# Reading a nanobody's interface with a KTSC domain

The target is a small KTSC domain-containing protein, possibly one domain of a longer chain. Its binding site spans several strands, a helix and the loop following that helix.

Target sequence: MQRKYVASTNVRSVGWQAGILEVEFNNGSIYHYHNVSESEYSSVLIGSVGSNIHRLSKYHPYTRVS

Starting nanobody: QVQLVESGGGLVQAGDSLRLSCAASGLTSSIKFLGWFRQAPGREREFVASIDLSSGSTYGTDSVKGRFAISRDNAKNTMYLQMNSLKPEDTAVYYCAAGRYDDIGWGFDYWGQGTQVTVSS

Predicted complex (target, then binder):
């Protein structure tokens, strides 16, 4: 999955493919948030990426990739 | 230790039904839900459905809505995935998973070895 770097205090990069939001944190951990629409992903990129992911995490199951 | 063992996979034709089972053992009080994921060749492991062990509330991904149903037999500590109207794109290894709520949301940390489901056209 391709990711793009973002301006955030705790998130290094994010990507989206086939309903999966992939988040790389600054400590190198990688998480997948599932059942995320493309429009929801677009909304993550607007404003504070870290805050948007935190809000999204309440409604979407996650798995830790690394 | 948490152990999750899937069964019920196989080779079926498009339009068929199949029921997967997950025998769960060693669940701690911190485990709050069970779920199904699947992984097709060359793709990321994707969420299919989950069930909250306390409330029995279910949640499923849009791609299987109306065709798959998750359920649980509390007496046997067994979770099921009923898969109806199967399509070739449902071909994958299906994994049982267990998870908990934490300060970053609700995550799946425990995994079975998987069961193969193959749907031929």
């Amino acid at each position: 999955m391709q990711r793009k770097y973002v301006a955030s205090t705790n998130v290094r990069s994010v990507g989206w493919q086939a309903g999966i939001l992939e988040v790389e944190f600054n400590n190198g951990s990688i998480y997948h948030y599932h059942n995320v629409s493309e429009s929801e992903y677009s909304s993550v990129l607007i404003g504070s990426v870290g805050s948007n992911i935190h809000r999204l995490s309440k409604y979407h199951p996650y798995t830790r990739v690394s | 230790q948490v152990q999750l063992v899937e069964s019920g996979g196989g080779l079926v034709q498009a339009g068929d039904s199949l029921r997967l089972s997950c025998a769960a053992s060693g669940l701690t009080s911190s485990i709050k839900f069970l779920g199904w994921f699947r992984q097709a060749p060359g793709r990321e492991r994707e969420f299919v459905a989950s069930i909250d062990l306390s409330s029995g509330s279910t949640y499923g991904t849009d791609s299987v809505k109306g065709r798959f149903a998750i359920s649980r037999d509390n007496a046997k500590n067994t979770m099921y995935l009923q898969m109806n109207s199967l399509k070739p794109e449902d071909t994958a290894v299906y994994y049982c998973a267990a998870g908990r709520y934490d300060d970053i949301g609700w995550g799946f940390d425990y995994w079975g070895q998987g069961t193969q489901v193959t749907v031929s056209s």

Residues are numbered sequentially along each chain, without antibody numbering. Every structure and outcome here is computed, and nothing has been measured.

Initially, the nanobody's framework meets target His32, His34, Pro61 and Thr63, and its CDR2 reaches target Asn35. Its CDR3 loop lies along the target from Ser57 to Tyr62. Each round mutates one CDR3 residue and compares the result with the parent sequence, the best design so far.

## CDR3 alongside target Pro61 and Tyr62

Problem: Binder Gly105 only grazes target Ser57 and Tyr62. Is predicted binding preserved in the Gly105→Ala variant?

Solution: No, it's sharply reduced, and no reliable complex emerges. The loop may need glycine's backbone freedom, or lack room for a methyl group.

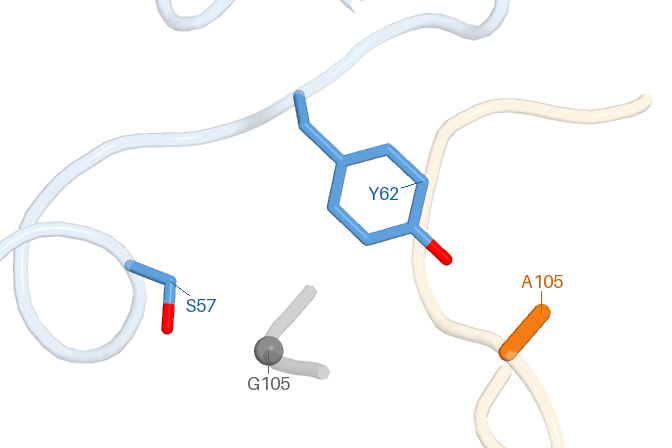
Gly105→Ala overlaid on the parent's pose near target Ser57 and Tyr62, with the old residue gray, the new one orange and the target blue. Dashes in these pictures mark polar contacts in a single prediction; some don't hold up in repeat predictions, and the text doesn't count them.

Problem: Binder Phe108 rests on target Pro61 and makes a backbone-to-backbone hydrogen bond with Tyr62. How does Phe108→Arg alter the modelled interaction?

Solution: It is greatly diminished, leaving the binder's placement uncertain. A flexible, charged chain probably cannot replace an aromatic face against proline.

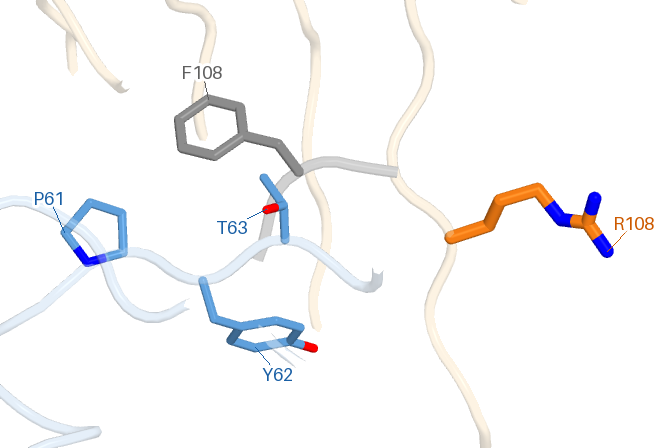
Phe108→Arg overlaid on the parent's pose by target Pro61, Tyr62 and Thr63.

Problem: Binder Trp106 lies against target His60 and Pro61 and pairs backbones with Tyr62. Does Trp106→Ile raise, lower or preserve predicted binding?

Solution: It lowers it steeply, with no dependable pose. Isoleucine is hydrophobic too, but likely covers too little of this surface.

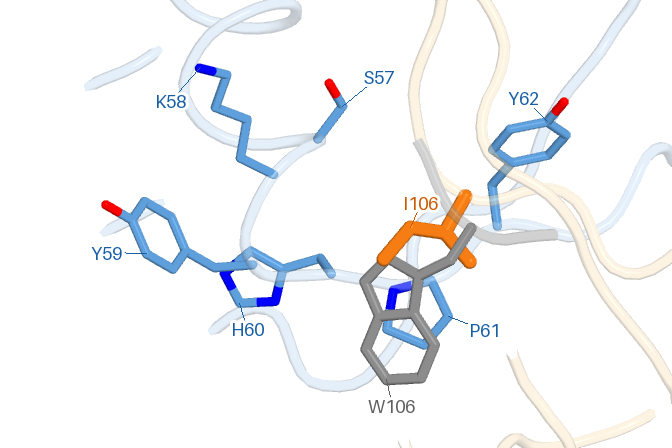
Trp106→Ile beside target Ser57 through Tyr62.

Problem: Binder Gly107 just brushes target Tyr62. Would you expect Gly107→Leu to loosen the binder's hold?

Solution: No, the predicted hold tightens greatly, and this becomes the parent sequence. Leucine nestles against target Tyr62 and Thr63, apparently filling space that glycine leaves empty.

Elsewhere, binder Tyr101 and the Asp102 backbone gain hydrogen bonds to target Lys58. Asp102 leaves target Tyr62, and framework Glu44 leaves target Ile20, so rearrangement may contribute too.

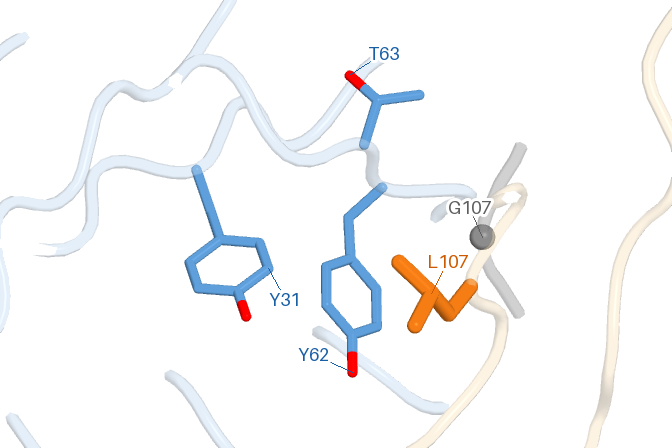
Gly107→Leu near target Tyr31, Tyr62 and Thr63.

Problem: The backbone of binder Asp102 now hydrogen-bonds to target Lys58. Does predicted binding survive Asp102→Leu?

Solution: No, it falls heavily, and the docking becomes uncertain. Losing a backbone contact need not follow from swapping a side chain, so aspartate may be helping to shape the loop.

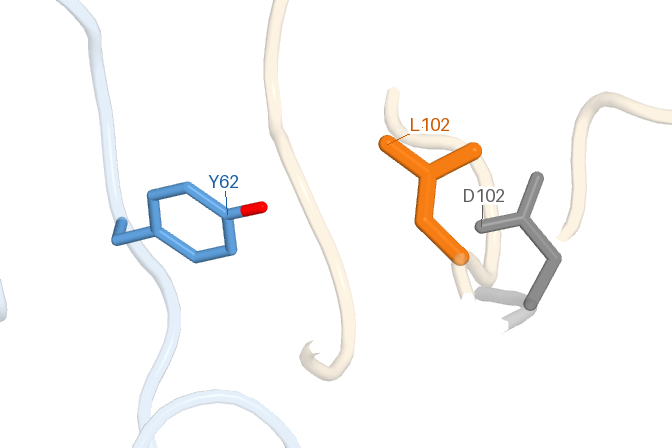
Asp102→Leu overlaid on the parent's pose near target Tyr62.

Problem: Binder Phe108 still covers target Pro61 and pairs backbones with Tyr62. What does Phe108→Gly do to the modelled interaction?

Solution: It is severely diminished, and no trustworthy arrangement appears. Glycine could make the same backbone bond, so this result, like arginine's, suggests that the ring matters.

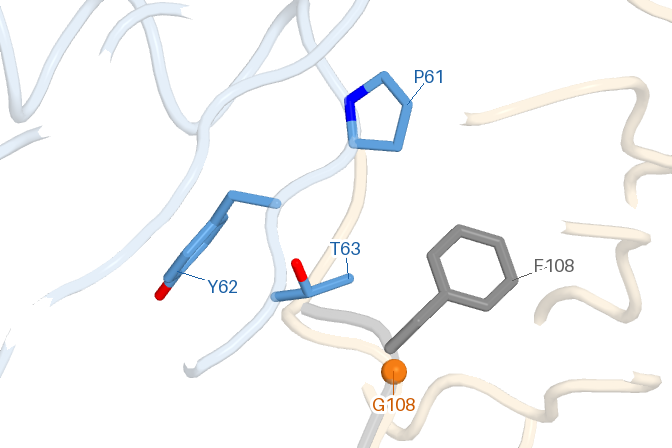
Phe108→Gly overlaid on the parent's pose by target Pro61, Tyr62 and Thr63.

Problem: Binder Leu107 sits against target Tyr62 and Thr63. Does Leu107→Met raise, lower or preserve predicted binding?

Solution: It lowers it drastically, leaving the pose unresolved. Hydrophobicity alone seems insufficient, and leucine's branched shape may fit better than a flexible, unbranched chain.

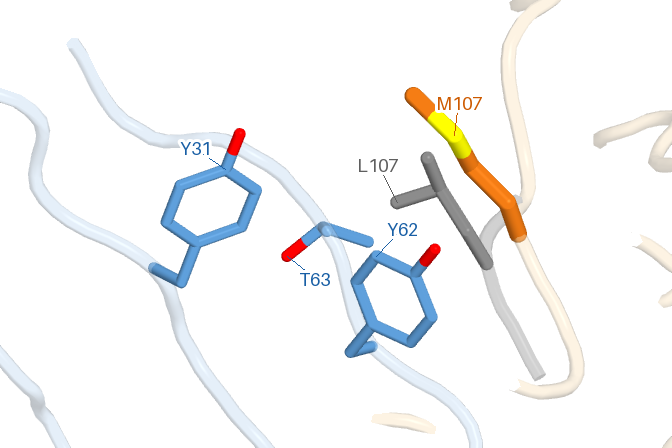
Leu107→Met near target Tyr31, Tyr62 and Thr63.

## CDR3 at the end of the target helix

Problem: Binder Asp102 reaches target Lys58 through its backbone. Would you expect Asp102→Glu to loosen the hold?

Solution: Yes, the predicted hold loosens greatly, with no convincing complex. The charge is unchanged, so aspartate's shorter reach probably matters.

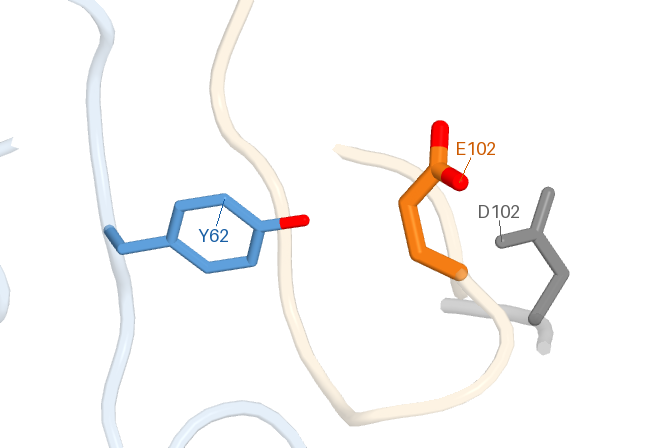
Asp102→Glu overlaid on the parent's pose near target Tyr62.

Problem: In this parent, binder Trp106 contacts target Tyr59, His60 and Pro61, and forms backbone-to-backbone bonds with Ser57 and Tyr62. Is predicted binding preserved with Trp106→Gln?

Solution: No, it's much reduced, and the binder finds no clear position. Glutamine presumably lacks the broad surface needed to span those residues.

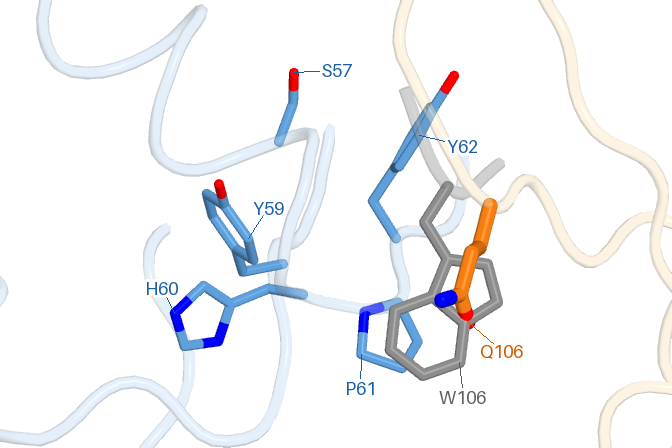
Trp106→Gln beside target Ser57, Tyr59, His60, Pro61 and Tyr62.

Problem: How does Trp106→Tyr, another aromatic against the same target stretch, alter the modelled interaction?

Solution: It is strongly diminished, again without a reliable pose. A single ring apparently cannot stand in for tryptophan's fused pair.

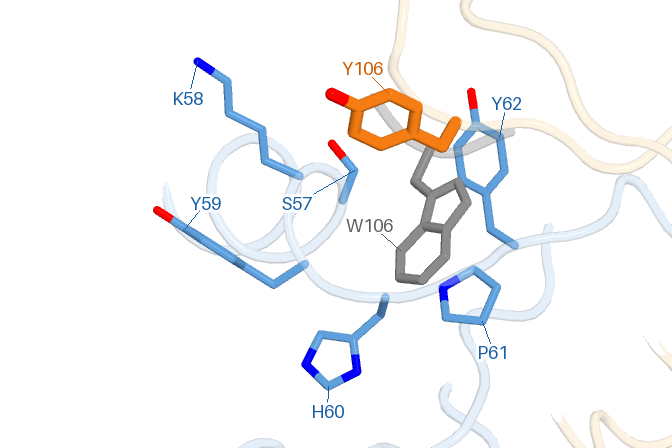
Trp106→Tyr beside target Ser57 through Tyr62.

Problem: Binder Tyr101 leans on target Lys58 and hydrogen-bonds to its backbone. Does Tyr101→Asn raise, lower or preserve predicted binding?

Solution: It roughly preserves it, and the parent stays. Asparagine gives up the packing but keeps the hydrogen bond, suggesting that the bond is the more useful contact.

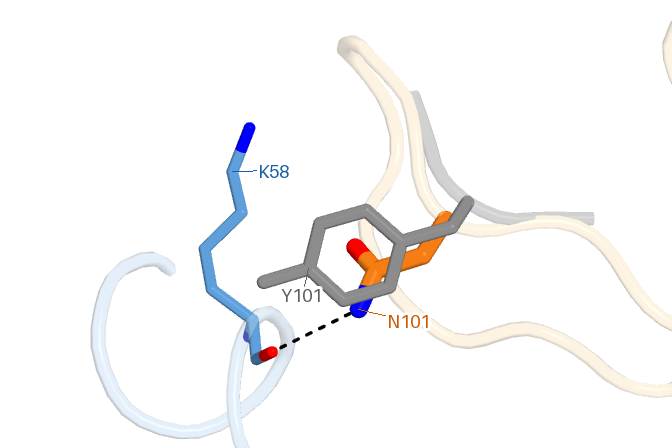
Tyr101→Asn next to target Lys58.

Problem: Would you expect Asp102→Gly, at the binder residue whose backbone bonds to target Lys58, to loosen the hold?

Solution: Yes, the modelled hold loosens a great deal. Glycine only skims target Tyr62, and binder Tyr101 and Asp103 also lose Lys58, although Ile104 gains contact with target His54. With the leucine and glutamate results, this suggests that aspartate organizes this part of the loop.

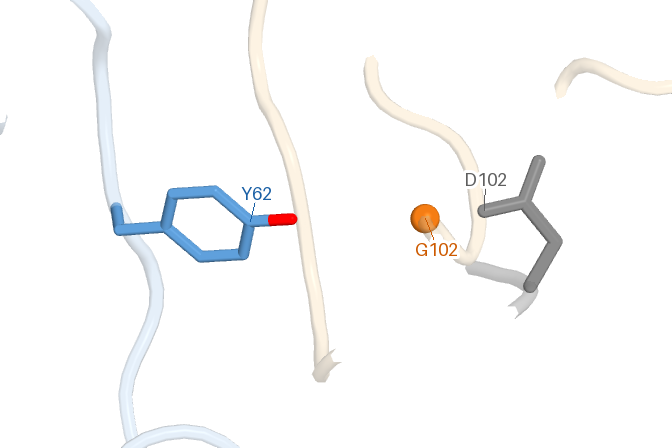
Asp102→Gly near target Tyr62, with the parent overlaid on the new pose.

Problem: Binder Trp106 spans target Tyr59, His60 and Pro61, with backbone bonds on either side. Is predicted binding preserved in the Trp106→Leu variant?

Solution: No, it's sharply reduced, and the complex is poorly defined. Like isoleucine, leucine probably offers too small a surface.

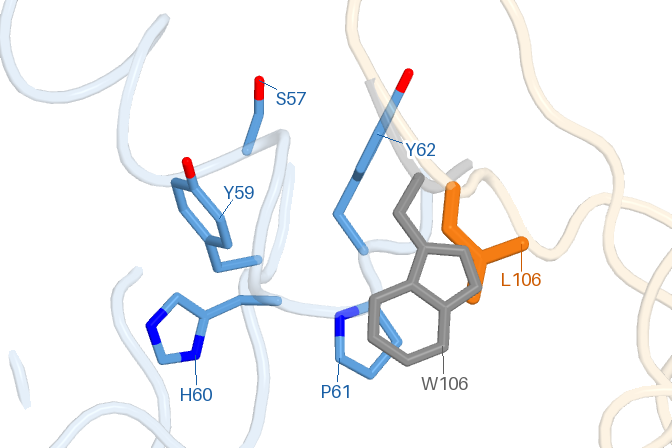
Trp106→Leu beside target Ser57, Tyr59, His60, Pro61 and Tyr62.

Problem: Binder Asp103 hydrogen-bonds to target Lys58 through its backbone. How does Asp103→Ile alter the modelled interaction?

Solution: It is greatly diminished, with no settled placement. A branched hydrophobe may distort the loop or remove a helpful charge near the lysine, though one substitution cannot distinguish these.

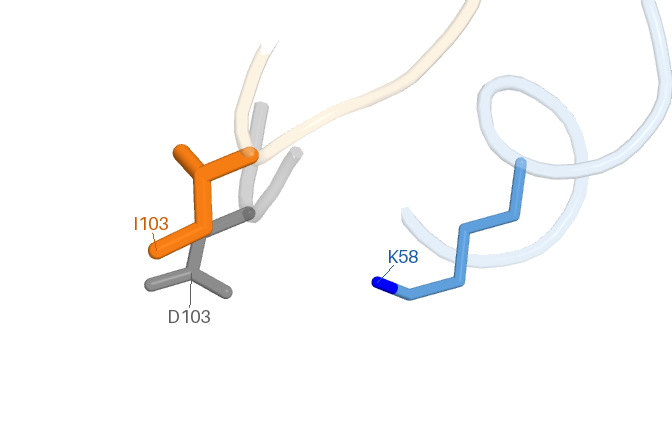
Asp103→Ile next to target Lys58.

Problem: Binder Tyr101 touches target Lys58 and bonds to its backbone. Does Tyr101→Trp raise, lower or preserve predicted binding?

Solution: It lowers it steeply. Tryptophan still lies against Lys58 but loses the hydrogen bond, and a new backbone bond from binder Ile104 to target Ser57 does not compensate. This mirrors asparagine and again points to the bond at position 101.

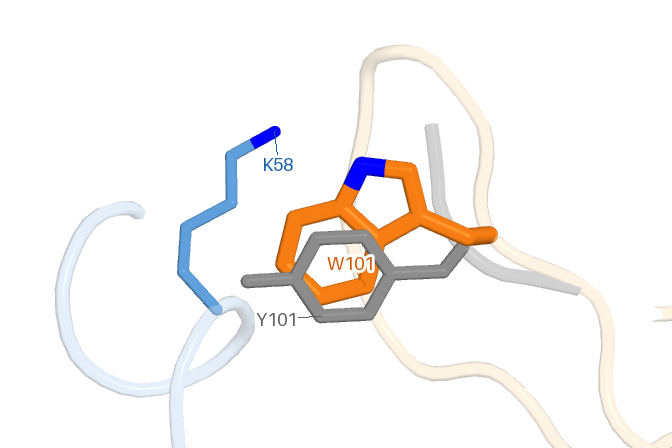
Tyr101→Trp next to target Lys58.

## CDR3 across target Ser57 to Tyr62

Problem: Binder Ile104 makes a backbone hydrogen bond to target Tyr62. Would you expect Ile104→Gln to loosen the hold?

Solution: No, the predicted hold tightens, and this becomes the parent sequence. Glutamine makes the same bond, so the contacts don't explain the gain. A polar side chain may simply suit a position with no steady packing in the parent.

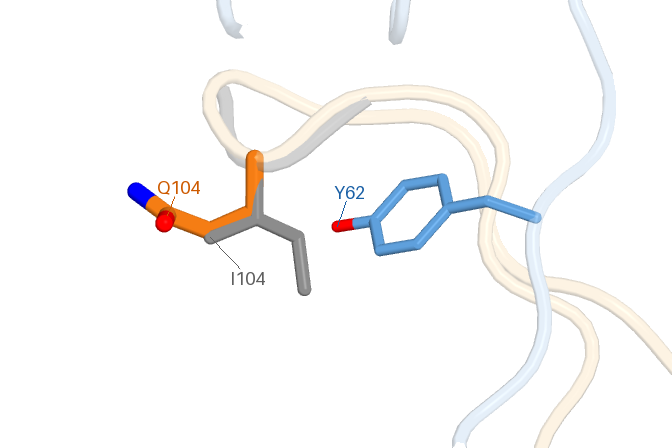
Ile104→Gln next to target Tyr62.

Problem: With Gln104 in place, binder Trp106 keeps its contacts from target Ser57 to Tyr62. Is predicted binding preserved with Trp106→Leu in this background?

Solution: No, it's heavily reduced. Leucine retains only the backbone bond with target Tyr62. Binder Tyr59 loses target Asn35 and Pro61, and Tyr101 loses its bond to Lys58. New contacts from binder Phe47, Asp102 and Gln104 do not make up for this, suggesting that tryptophan helps position the wider interface.

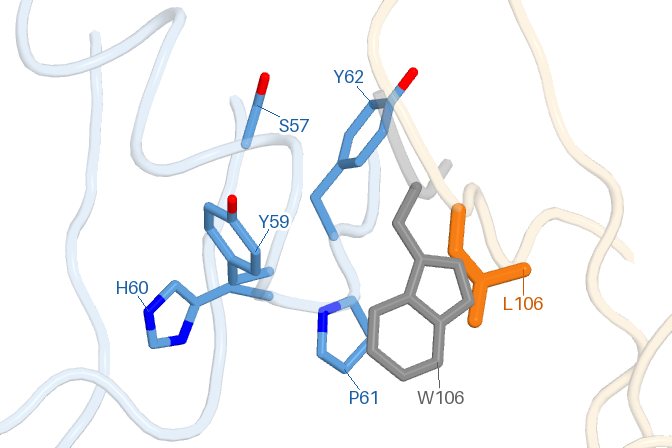
Trp106→Leu in the Gln104 background, beside target Ser57, Tyr59, His60, Pro61 and Tyr62.

Problem: Binder Tyr101 still contacts target Lys58 and bonds to its backbone. How does Tyr101→Glu alter the modelled interaction?

Solution: It is diminished. Despite its opposite charge, glutamate makes no lasting contact with the lysine, plausibly because it cannot donate a hydrogen bond to a backbone carbonyl. The loop's contacts also shift: binder Asp102 returns to target Tyr62, Gln104 trades Tyr62 for Ser57, Trp106 loses Ser57, and Leu107 loses Thr63.

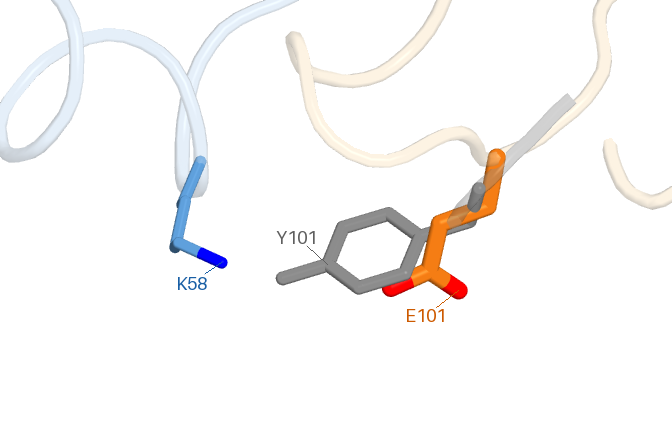
Tyr101→Glu next to target Lys58.

## The whole interface

The best design carries Gly107→Leu and Ile104→Gln. It has a confidently modelled interface and is predicted to bind far better than the starting nanobody.

Final sequence: QVQLVESGGGLVQAGDSLRLSCAASGLTSSIKFLGWFRQAPGREREFVASIDLSSGSTYGTDSVKGRFAISRDNAKNTMYLQMNSLKPEDTAVYYCAAGRYDDQGWLFDYWGQGTQVTVSS

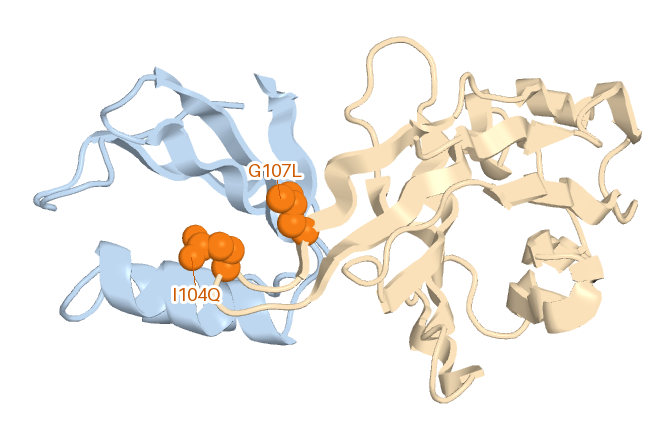
The final complex, with the target pale blue, the binder pale orange, and Gln104 and Leu107 as orange spheres.

The predictions favor a CDR3 that pairs backbones with target Tyr62 and surrounds it with well-fitted side chains. That means tryptophan at binder position 106 over target Tyr59, His60 and Pro61, leucine at 107 against Tyr62 and Thr63, and phenylalanine at 108 on Pro61.

They also favor tyrosine or asparagine at binder position 101, bonded to the target's Lys58 backbone, and glutamine over isoleucine at 104. Binder Asp102, Asp103 and Gly105 appear worth keeping, perhaps for loop shape, although none makes a steady target contact in the final model. Framework and CDR2 contacts with target His34, Asn35, Pro61 and Thr63 persist but go untested.

The predictions argue against shrinking Trp106, removing the Phe108 ring, or putting tryptophan or glutamate at 101. Even conservative swaps such as Leu107→Met and Asp102→Glu fare badly, so this target seems to want a precise shape as well as the appropriate chemistry.